# Side-chain swaps in a minibinder against an Imm8 family immunity protein

The target was an Imm8 family immunity protein from the Sinorhizobium/Ensifer group, or possibly one domain of it.

Target sequence: MKASYHGYRILDHDKQGAGWQPDDPEDFEFSIDFYAGSGCGADAFAAEVCSPRRFLKKHATSLCSPQGVLIMPSFDLVALNNFLRELCEGTEAQTWDALALKLNATGRWEFAHRT

The starting minibinder, of 94 residues: MKIIINRIFLEEEEKGKVRLMKLRIRGDITEEDAKKVKSDGIDVSFSNGELTISKRVEGKITKEDIEEVIEVIRKVVEDEELLKYVKEKLERLL

Predicted complex (target, then binder):
């Protein structure tokens, strides 16, 4: 089966307004859910989107092994949406749970802890 | 016909004694539809085309809690396959 893409949502309350943009398009971060399914509904996958400069500032003093982080060189929601669509629609597996676990590398699947 | 995207999550309050079982639904939903889902013990909000349903649960989530939420959203969701899908998602919280 293949995943279908059902869009994304910015989770940060102060960043949900129509036309929101960061002050610096090369220094930002925000949290999203993206939605993917294989039928009449979709599951949520949580990710953080940040610029390279913001990511380095957050991790300047510690070793990290990030999961669910999307690095976007410059703020571009069209590019983000296109990336998520291609990721989801390019993912295949035998079962939904197996497919969702593949997507879990990019966004934390809401049920990953329950499989 | 409605398109539904949903997220299920638990929020804890009062040192884990109270949980909020939340469901977010997006699709062809109007503000009038959101008014239909009013119910005692279930908080409902509607913003930017998204319906958020939140139920406060003390202790363990039960099948009755899930059925209560399903009956609330049935007032605005006509697709029985989608209702089954949402129910199965909520049952992962048991």
């Amino acid at each position: 089966m293949k995943a279908s893409y059902h869009g994304y949502r910015i989770l940060d309350h102060d960043k949900q307004g129509a036309g929101w943009q960061p002050d610096d398009p090369e220094d930002f971060e925000f949290s999203i859910d993206f939605y993917a399914g294989s039928g009449c509904g979709a599951d949520a996958f949580a990710a953080e989107v940040c610029s390279p400069r913001r990511f380095l500032k957050k991790h300047a003093t510690s070793l990290c092994s990030p999961q669910g982080v999307l690095i976007m060189p410059s703020f571009d929601l069209v590019a983000l949406n296109n990336f998520l669509r291609e990721l989801c629609e390019g993912t295949e597996a035998q079962t939904w749970d197996a497919l969702a676990l593949k997507l879990n590398a990019t966004g934390r699947w809401e049920f990953a802890h329950r499989t | 016909m409605k398109i539904i995207i949903n997220r299920i999550f638990l929020e804890e309050e009062e040192k884990g004694k109270v949980r909020l079982m939340k469901l977010r639904i997006r699709g062809d939903i109007t503000e009038e539809d959101a008014k239909k889902v009013k119910s005692d013990g279930i908080d409902v909000s509607f913003s930017n085309g998204e319906l958020t349903i939140s139920k406060r649960v003390e202790g363990k989530i039960t099948k009755e809690d899930i059925e209560e939420v399903i009956e609330v959203i049935r007032k605005v969701v006509e697709d029985e396959e989608l209702l089954k899908y949402v129910k199965e998602k909520l049952e992962r919280l048991l």

The site combined strand residues of the target (H6, R9, D33, Y35 and G41 to A44) with loop residues (C40 and W109 to F111) and D97 on a helix. At the start, the binder's first strand lay against target D33, A44 and E110, while its third helix reached from target C40 to D97. All structures and effects on binding were evaluated by computer modelling, not by measurement. Each step applied one or more swaps to the running best.

## Step 1: N6H

Binder N6, on the first strand, only grazed target Y35, A42, A44 and E110. With histidine in its place, predicted affinity increased greatly, and the variant became the running best. Binder H6 paired its backbone with target A42, hydrogen-bonded to D43 and E110, and rested against F111. Nearby, binder I4 gained a backbone hydrogen bond to target C40. A ring able to both pack and hydrogen-bond probably anchored the strand.

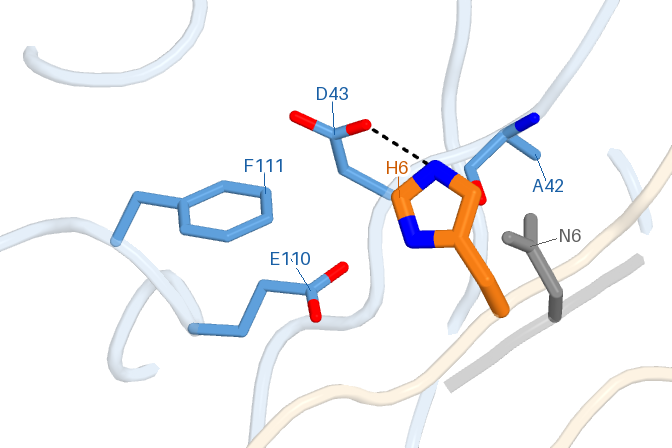
N6H, with the old side chain in gray, the new one in orange, and target A42, D43, E110 and F111 in blue. Dashes in these pictures mark polar contacts in a single prediction; the description keeps to bonds found in a majority of the models.

## Step 2: L93V

Binder L93, on the third helix, made marginal contact with target R114. The valine variant ranked far lower and was dropped. It could not be placed reliably on the target, so the cause remained unclear.

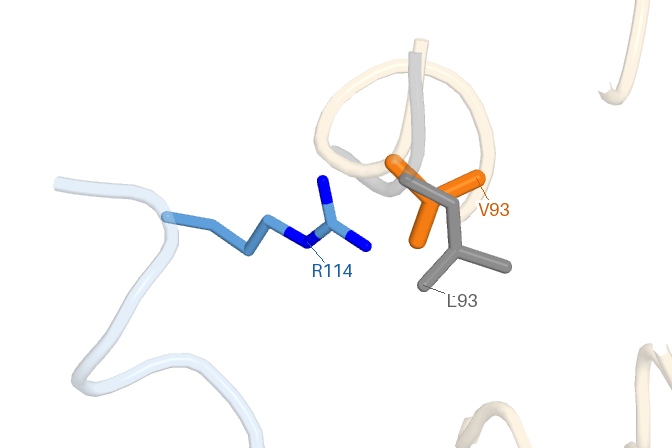
L93V beside target R114.

## Step 3: R7M

On the first strand, binder R7 formed a salt bridge with target D33 and lay against A44 and E110. Methionine was computed to be strongly unfavorable and was not kept. It only brushed the target, the binder shifted, and the backbone bond from binder I4 to target C40 disappeared. The salt bridge had probably helped to position the strand.

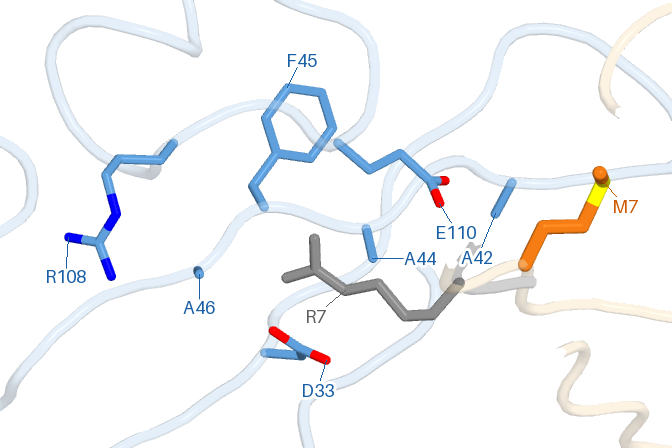
R7M with target D33, A42, A44 and E110.

## Step 4: R19K

Binder R19, on the second strand, had no lasting contact with the target. The lysine variant was predicted to bind much worse and was discarded. No dependable binding geometry emerged, and the contacts did not explain the loss.

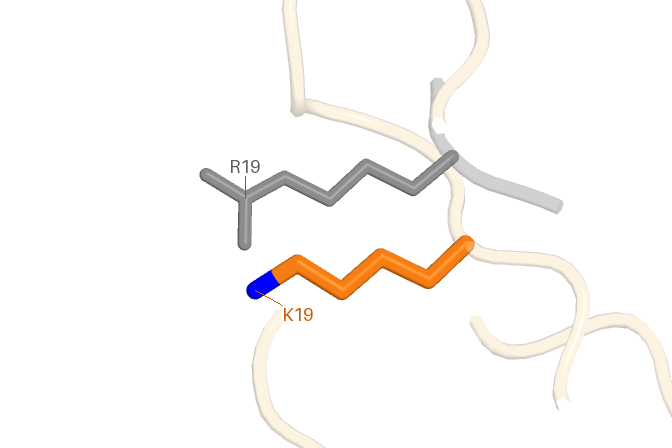
R19K, with no target residue near enough to draw.

## Step 5: R26Q

Binder R26, also on the second strand, leaned on target Y35 and R9, despite sharing the latter's charge. Predicted affinity decreased sharply with glutamine, so arginine stayed. Q26 made no persistent contact, and binder I3 and I4 lost contacts with target C40. Arginine's reach apparently outweighed any repulsion.

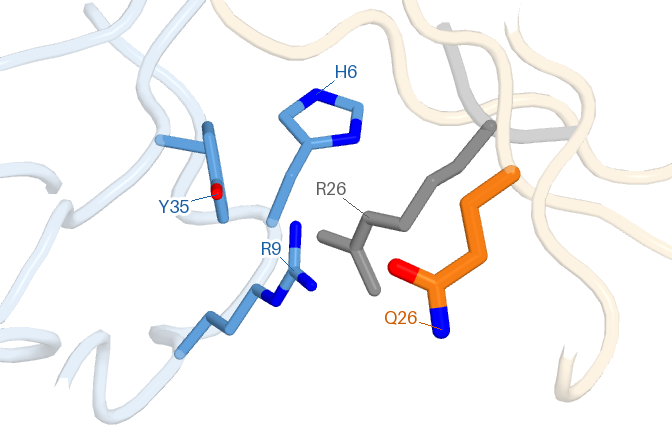
R26Q near target H6, R9 and Y35.

## Step 6: I4V

The backbone of binder I4, on the first strand, paired with target C40 and A42. Valine was predicted to destabilize the complex severely and was rejected. The variant had no reliable placement. Valine offers the same backbone groups, so the longer side chain may have supported the pairing indirectly.

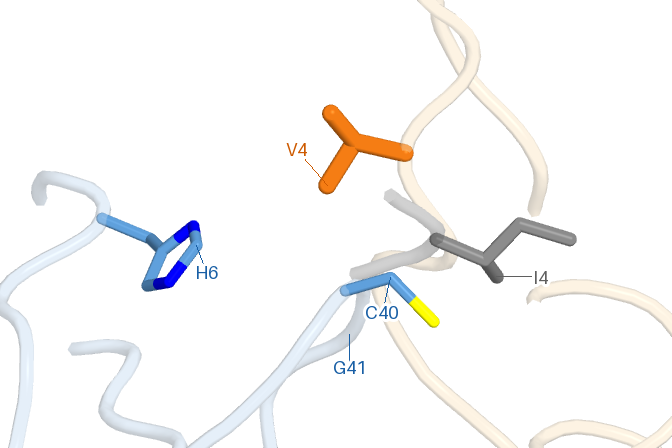
I4V near target H6, C40 and G41.

## Step 7: I3F+V37I+L93V

Binder I3, on the first strand, lay against target H6, C40 and G41. Binder V37, in a loop, had no stable contact, and L93 grazed target R114. The combination ranked far lower and was set aside. F3 only skimmed target C40 and G41, I37 and V93 held no contacts, and backbone bonds to target C40 and A42 were lost. Weaker strand pairing was a plausible cause, though no single swap could be blamed.

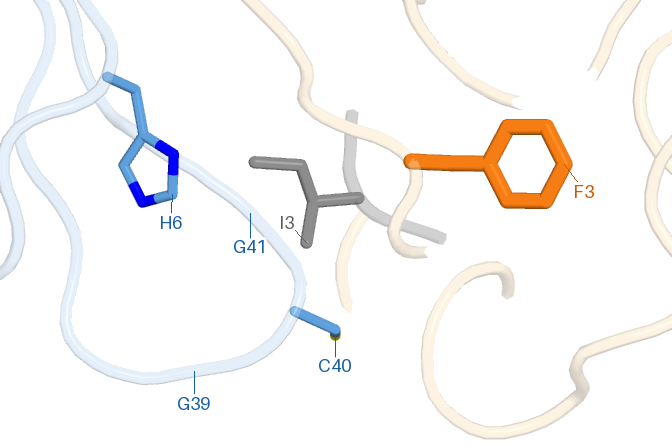
I3F with target H6, G39, C40 and G41.

## Step 8: I3F+E12K+L93V

Binder I3, against target H6, C40 and G41, and binder L93, near target R114, were swapped again, now with E12, a loop residue without a regular target partner. This design was predicted to bind better, and all three swaps were carried forward. F3 kept isoleucine's contacts and added target A42, while V93 met target F111 and made a backbone hydrogen bond to R114. Broader packing may have helped, but both swaps had also appeared in step 7. Their effect seemed to depend on the accompanying loop swap, in a way the contacts did not explain.

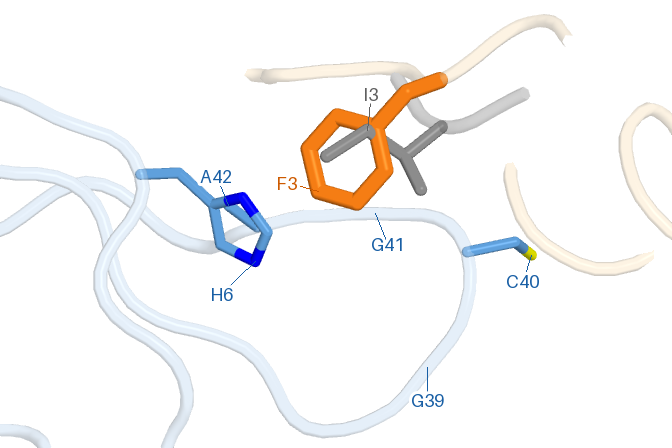
I3F with target H6 and G39 to A42.

## Step 9: R24E+E50D+Y85F

Binder R24, on the second strand, sat against the like-charged target R9, with which binder E50, on the fourth, formed a salt bridge. Binder Y85, on the third helix, covered target C40 and G41. Together the swaps were computed to be highly unfavorable, and none was kept. E24 and D50 both bridged to target R9 and F85 retained its packing, but binder F3 lost its hold on target H6, C40 and G41. Better charge matching apparently could not offset that loss.

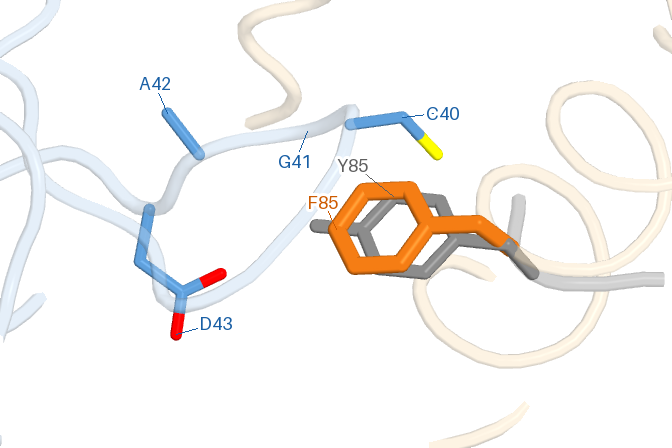
Y85F with target C40 to D43.

## Step 10: R92K

From the third helix, binder R92 formed a salt bridge with target D97 and lay against W109 and F111. Lysine ranked lower, leaving the running best unchanged. K92 kept the bridge and the F111 contact and gained a backbone hydrogen bond to target R114, but no longer touched W109. Binder H6 also lost its backbone pairing with target A42. Arginine's flat guanidinium group probably suited this aromatic patch better.

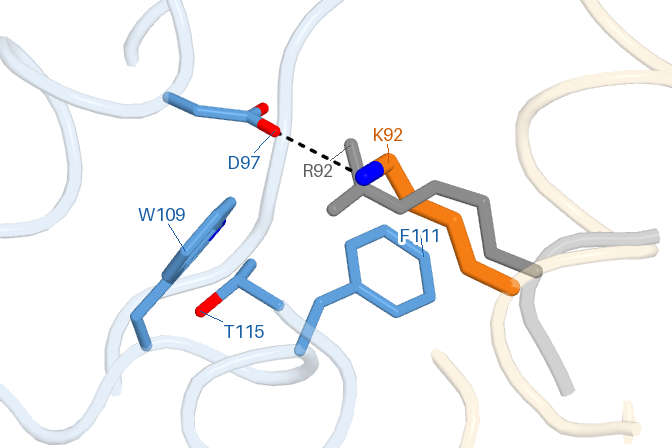
R92K with target D97, W109, F111 and T115.

## Step 11: F3Q

Binder F3 covered target H6 and C40 to A42. With glutamine, predicted affinity decreased steeply, and phenylalanine was retained. Q3 barely reached target C40, and binder I4 lost its backbone pairing, although I5 gained a backbone bond to target A42. Hydrophobic bulk here likely kept the strand in register.

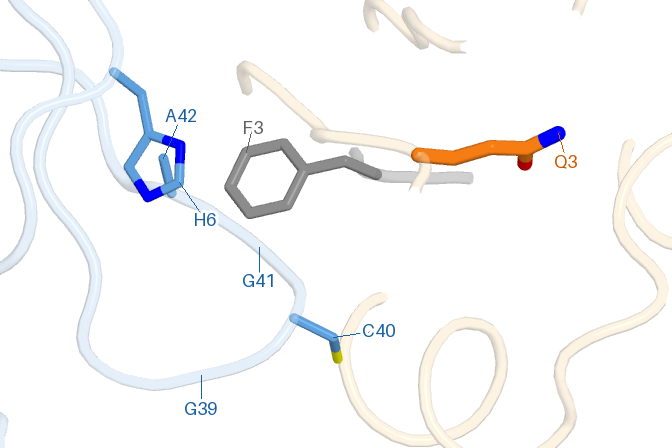
F3Q with target H6 and G39 to A42.

## Step 12: R92E

This swap reversed the charge of binder R92, the partner of target D97, W109 and F111. It was predicted to destabilize the complex greatly and was dropped. No trustworthy arrangement of the chains was found, plausibly because glutamate would repel target D97.

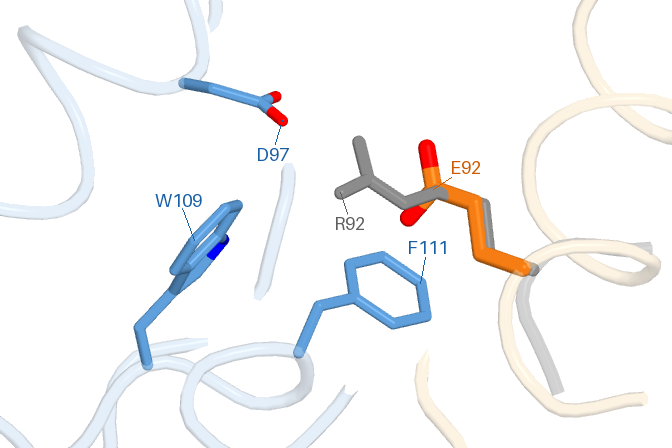
R92E laid onto the earlier design's pose, with target D97, W109 and F111.

## Step 13: H6R

Binder H6 hydrogen-bonded to target A42, D43 and E110 and touched F111. The arginine variant ranked far lower and was discarded. Its position on the target was uncertain. Although the neighbouring acids might attract a cation, arginine was perhaps too long for the space.

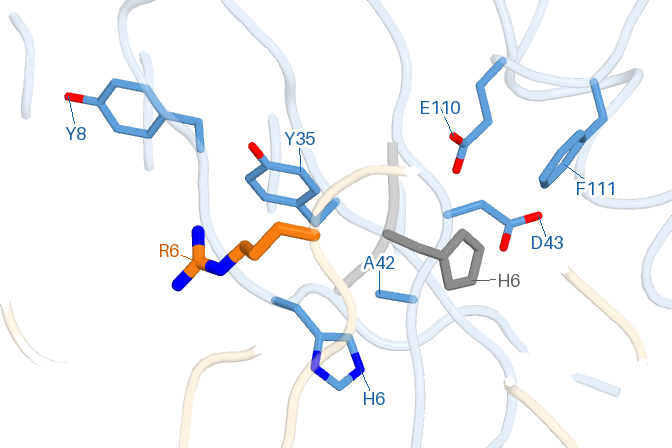
Binder H6R with target Y35, A42, D43, E110 and F111.

## Step 14: E50P+R92H+L94F

Binder E50 and R92 formed salt bridges with target R9 and D97, respectively, and the binder's terminal L94 grazed target R114. The variant was predicted to bind far worse and was not adopted. It yielded no convincing complex. Removing both charges or placing proline in a strand could have been responsible, but the effects were not separable.

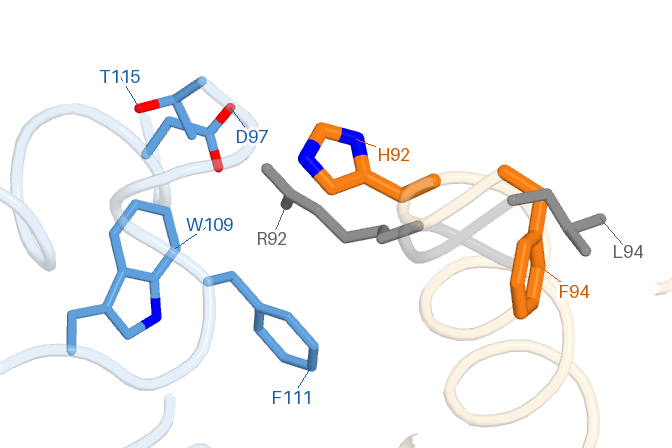
R92H+L94F with target D97, W109, F111 and T115.

## Step 15: H6K

Lysine replaced binder H6 amid target A42, D43, E110 and F111. The swap was computed to be very unfavorable, and histidine remained. As with arginine, the binder could not be positioned with confidence, suggesting that a flexible cation was no substitute for the compact ring.

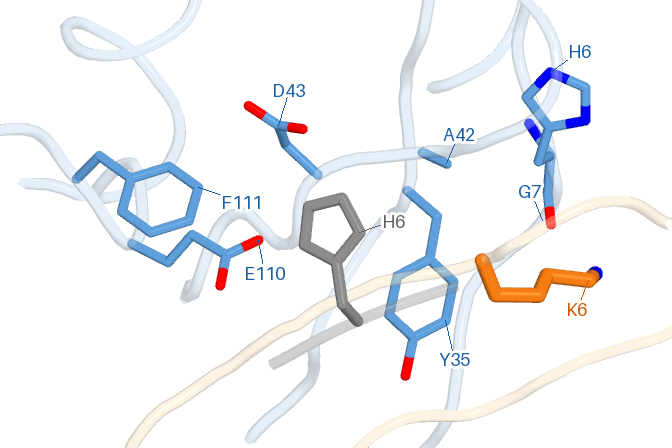
Binder H6K laid onto the earlier design's pose, with target A42, D43, E110 and F111.

## Step 16: R7L

Binder R7, which bridged to target D33 and touched A44, became leucine. Predicted affinity decreased greatly, and the swap was rejected. L7 settled against target Y35 instead, while binder F3 lost its packing on target C40 to A42. Like methionine, leucine could not pair with D33, which probably loosened the strand.

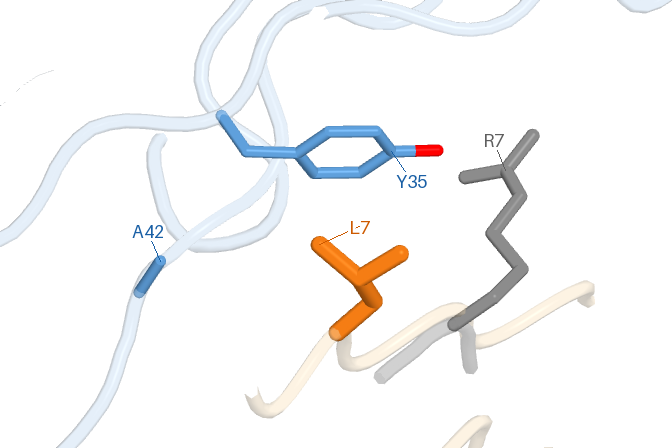
R7L with target Y35 and A42, the old binder laid onto the new pose.

## Step 17: E11P

Binder E11 lay in the loop after the first strand, without sustained target contact. The proline variant ranked higher and became the running best. P11 likewise held no contact, so the interface did not explain the gain. Proline may have stiffened the loop, or removing a negative charge may have helped near an acidic site.

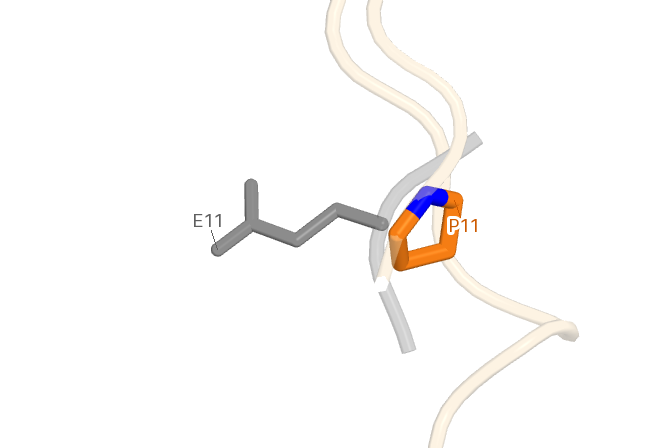
E11P, with no target residue near enough to draw.

## Step 18: V37Y+Y85E+R92K

In the binder, loop residue V37 had no regular target partner, Y85 covered target C40 and G41, and R92 engaged target D97, W109 and F111. The three swaps were predicted to destabilize the complex strongly and were dropped. No reliable pose resulted. R92K alone had ranked lower earlier, and charging a packing position with Y85E may have added to the cost.

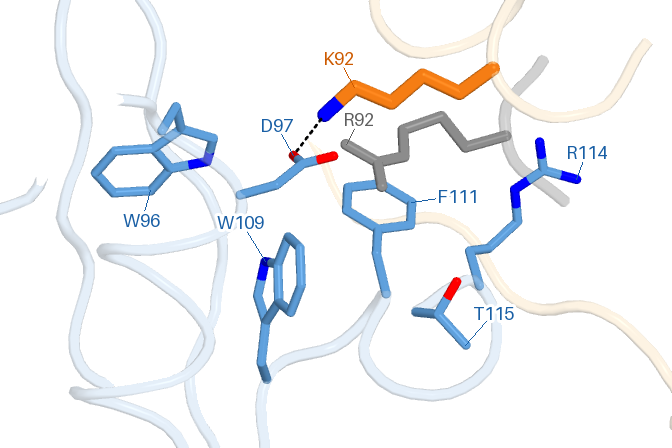
R92K with target D97, W109, F111 and R114.

## The combined swaps: I3F+N6H+E11P+E12K+L93V

The best design overall came from step 17. It ranked far higher than the start, and its interface was predicted with confidence.

Final sequence: MKFIIHRIFLPKEEKGKVRLMKLRIRGDITEEDAKKVKSDGIDVSFSNGELTISKRVEGKITKEDIEEVIEVIRKVVEDEELLKYVKEKLERVL

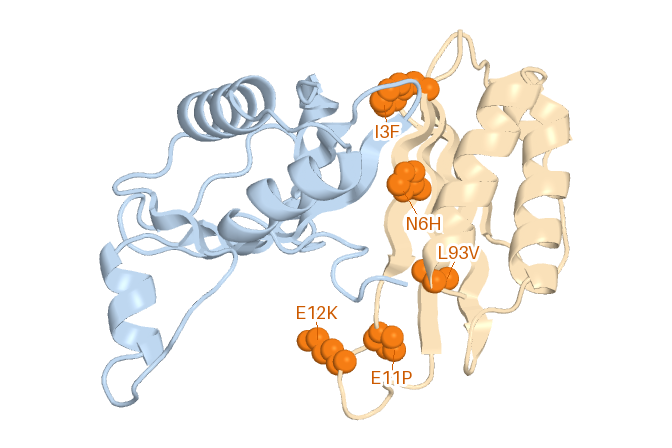
The final complex, with the target in pale blue, the binder in pale orange and the side chains that differ from the start as orange spheres.

The predictions favored a binder whose first strand paired with the backbone of target C40 and A42 through positions 4 and 6. Along that strand, they favored a bulky hydrophobe at 3, isoleucine over valine at 4, histidine at 6 for target D43, E110 and F111, and arginine at 7 for target D33. Histidine gave the clearest single gain. On the third helix, arginine at 92 best matched target D97 and its aromatic neighbours. Binder Y85 and K89 supplied packing and a salt bridge to target D43, respectively, although neither was varied alone.

The predictions disfavored glutamine at binder positions 3 and 26, long cations at 6, hydrophobic replacements at 7 and an acid at 92. They also argued against treating conservative or distant swaps as neutral: lysine at 19 was costly, proline at 11 helped, and valine at 93 ranked higher only together with I3F+E12K.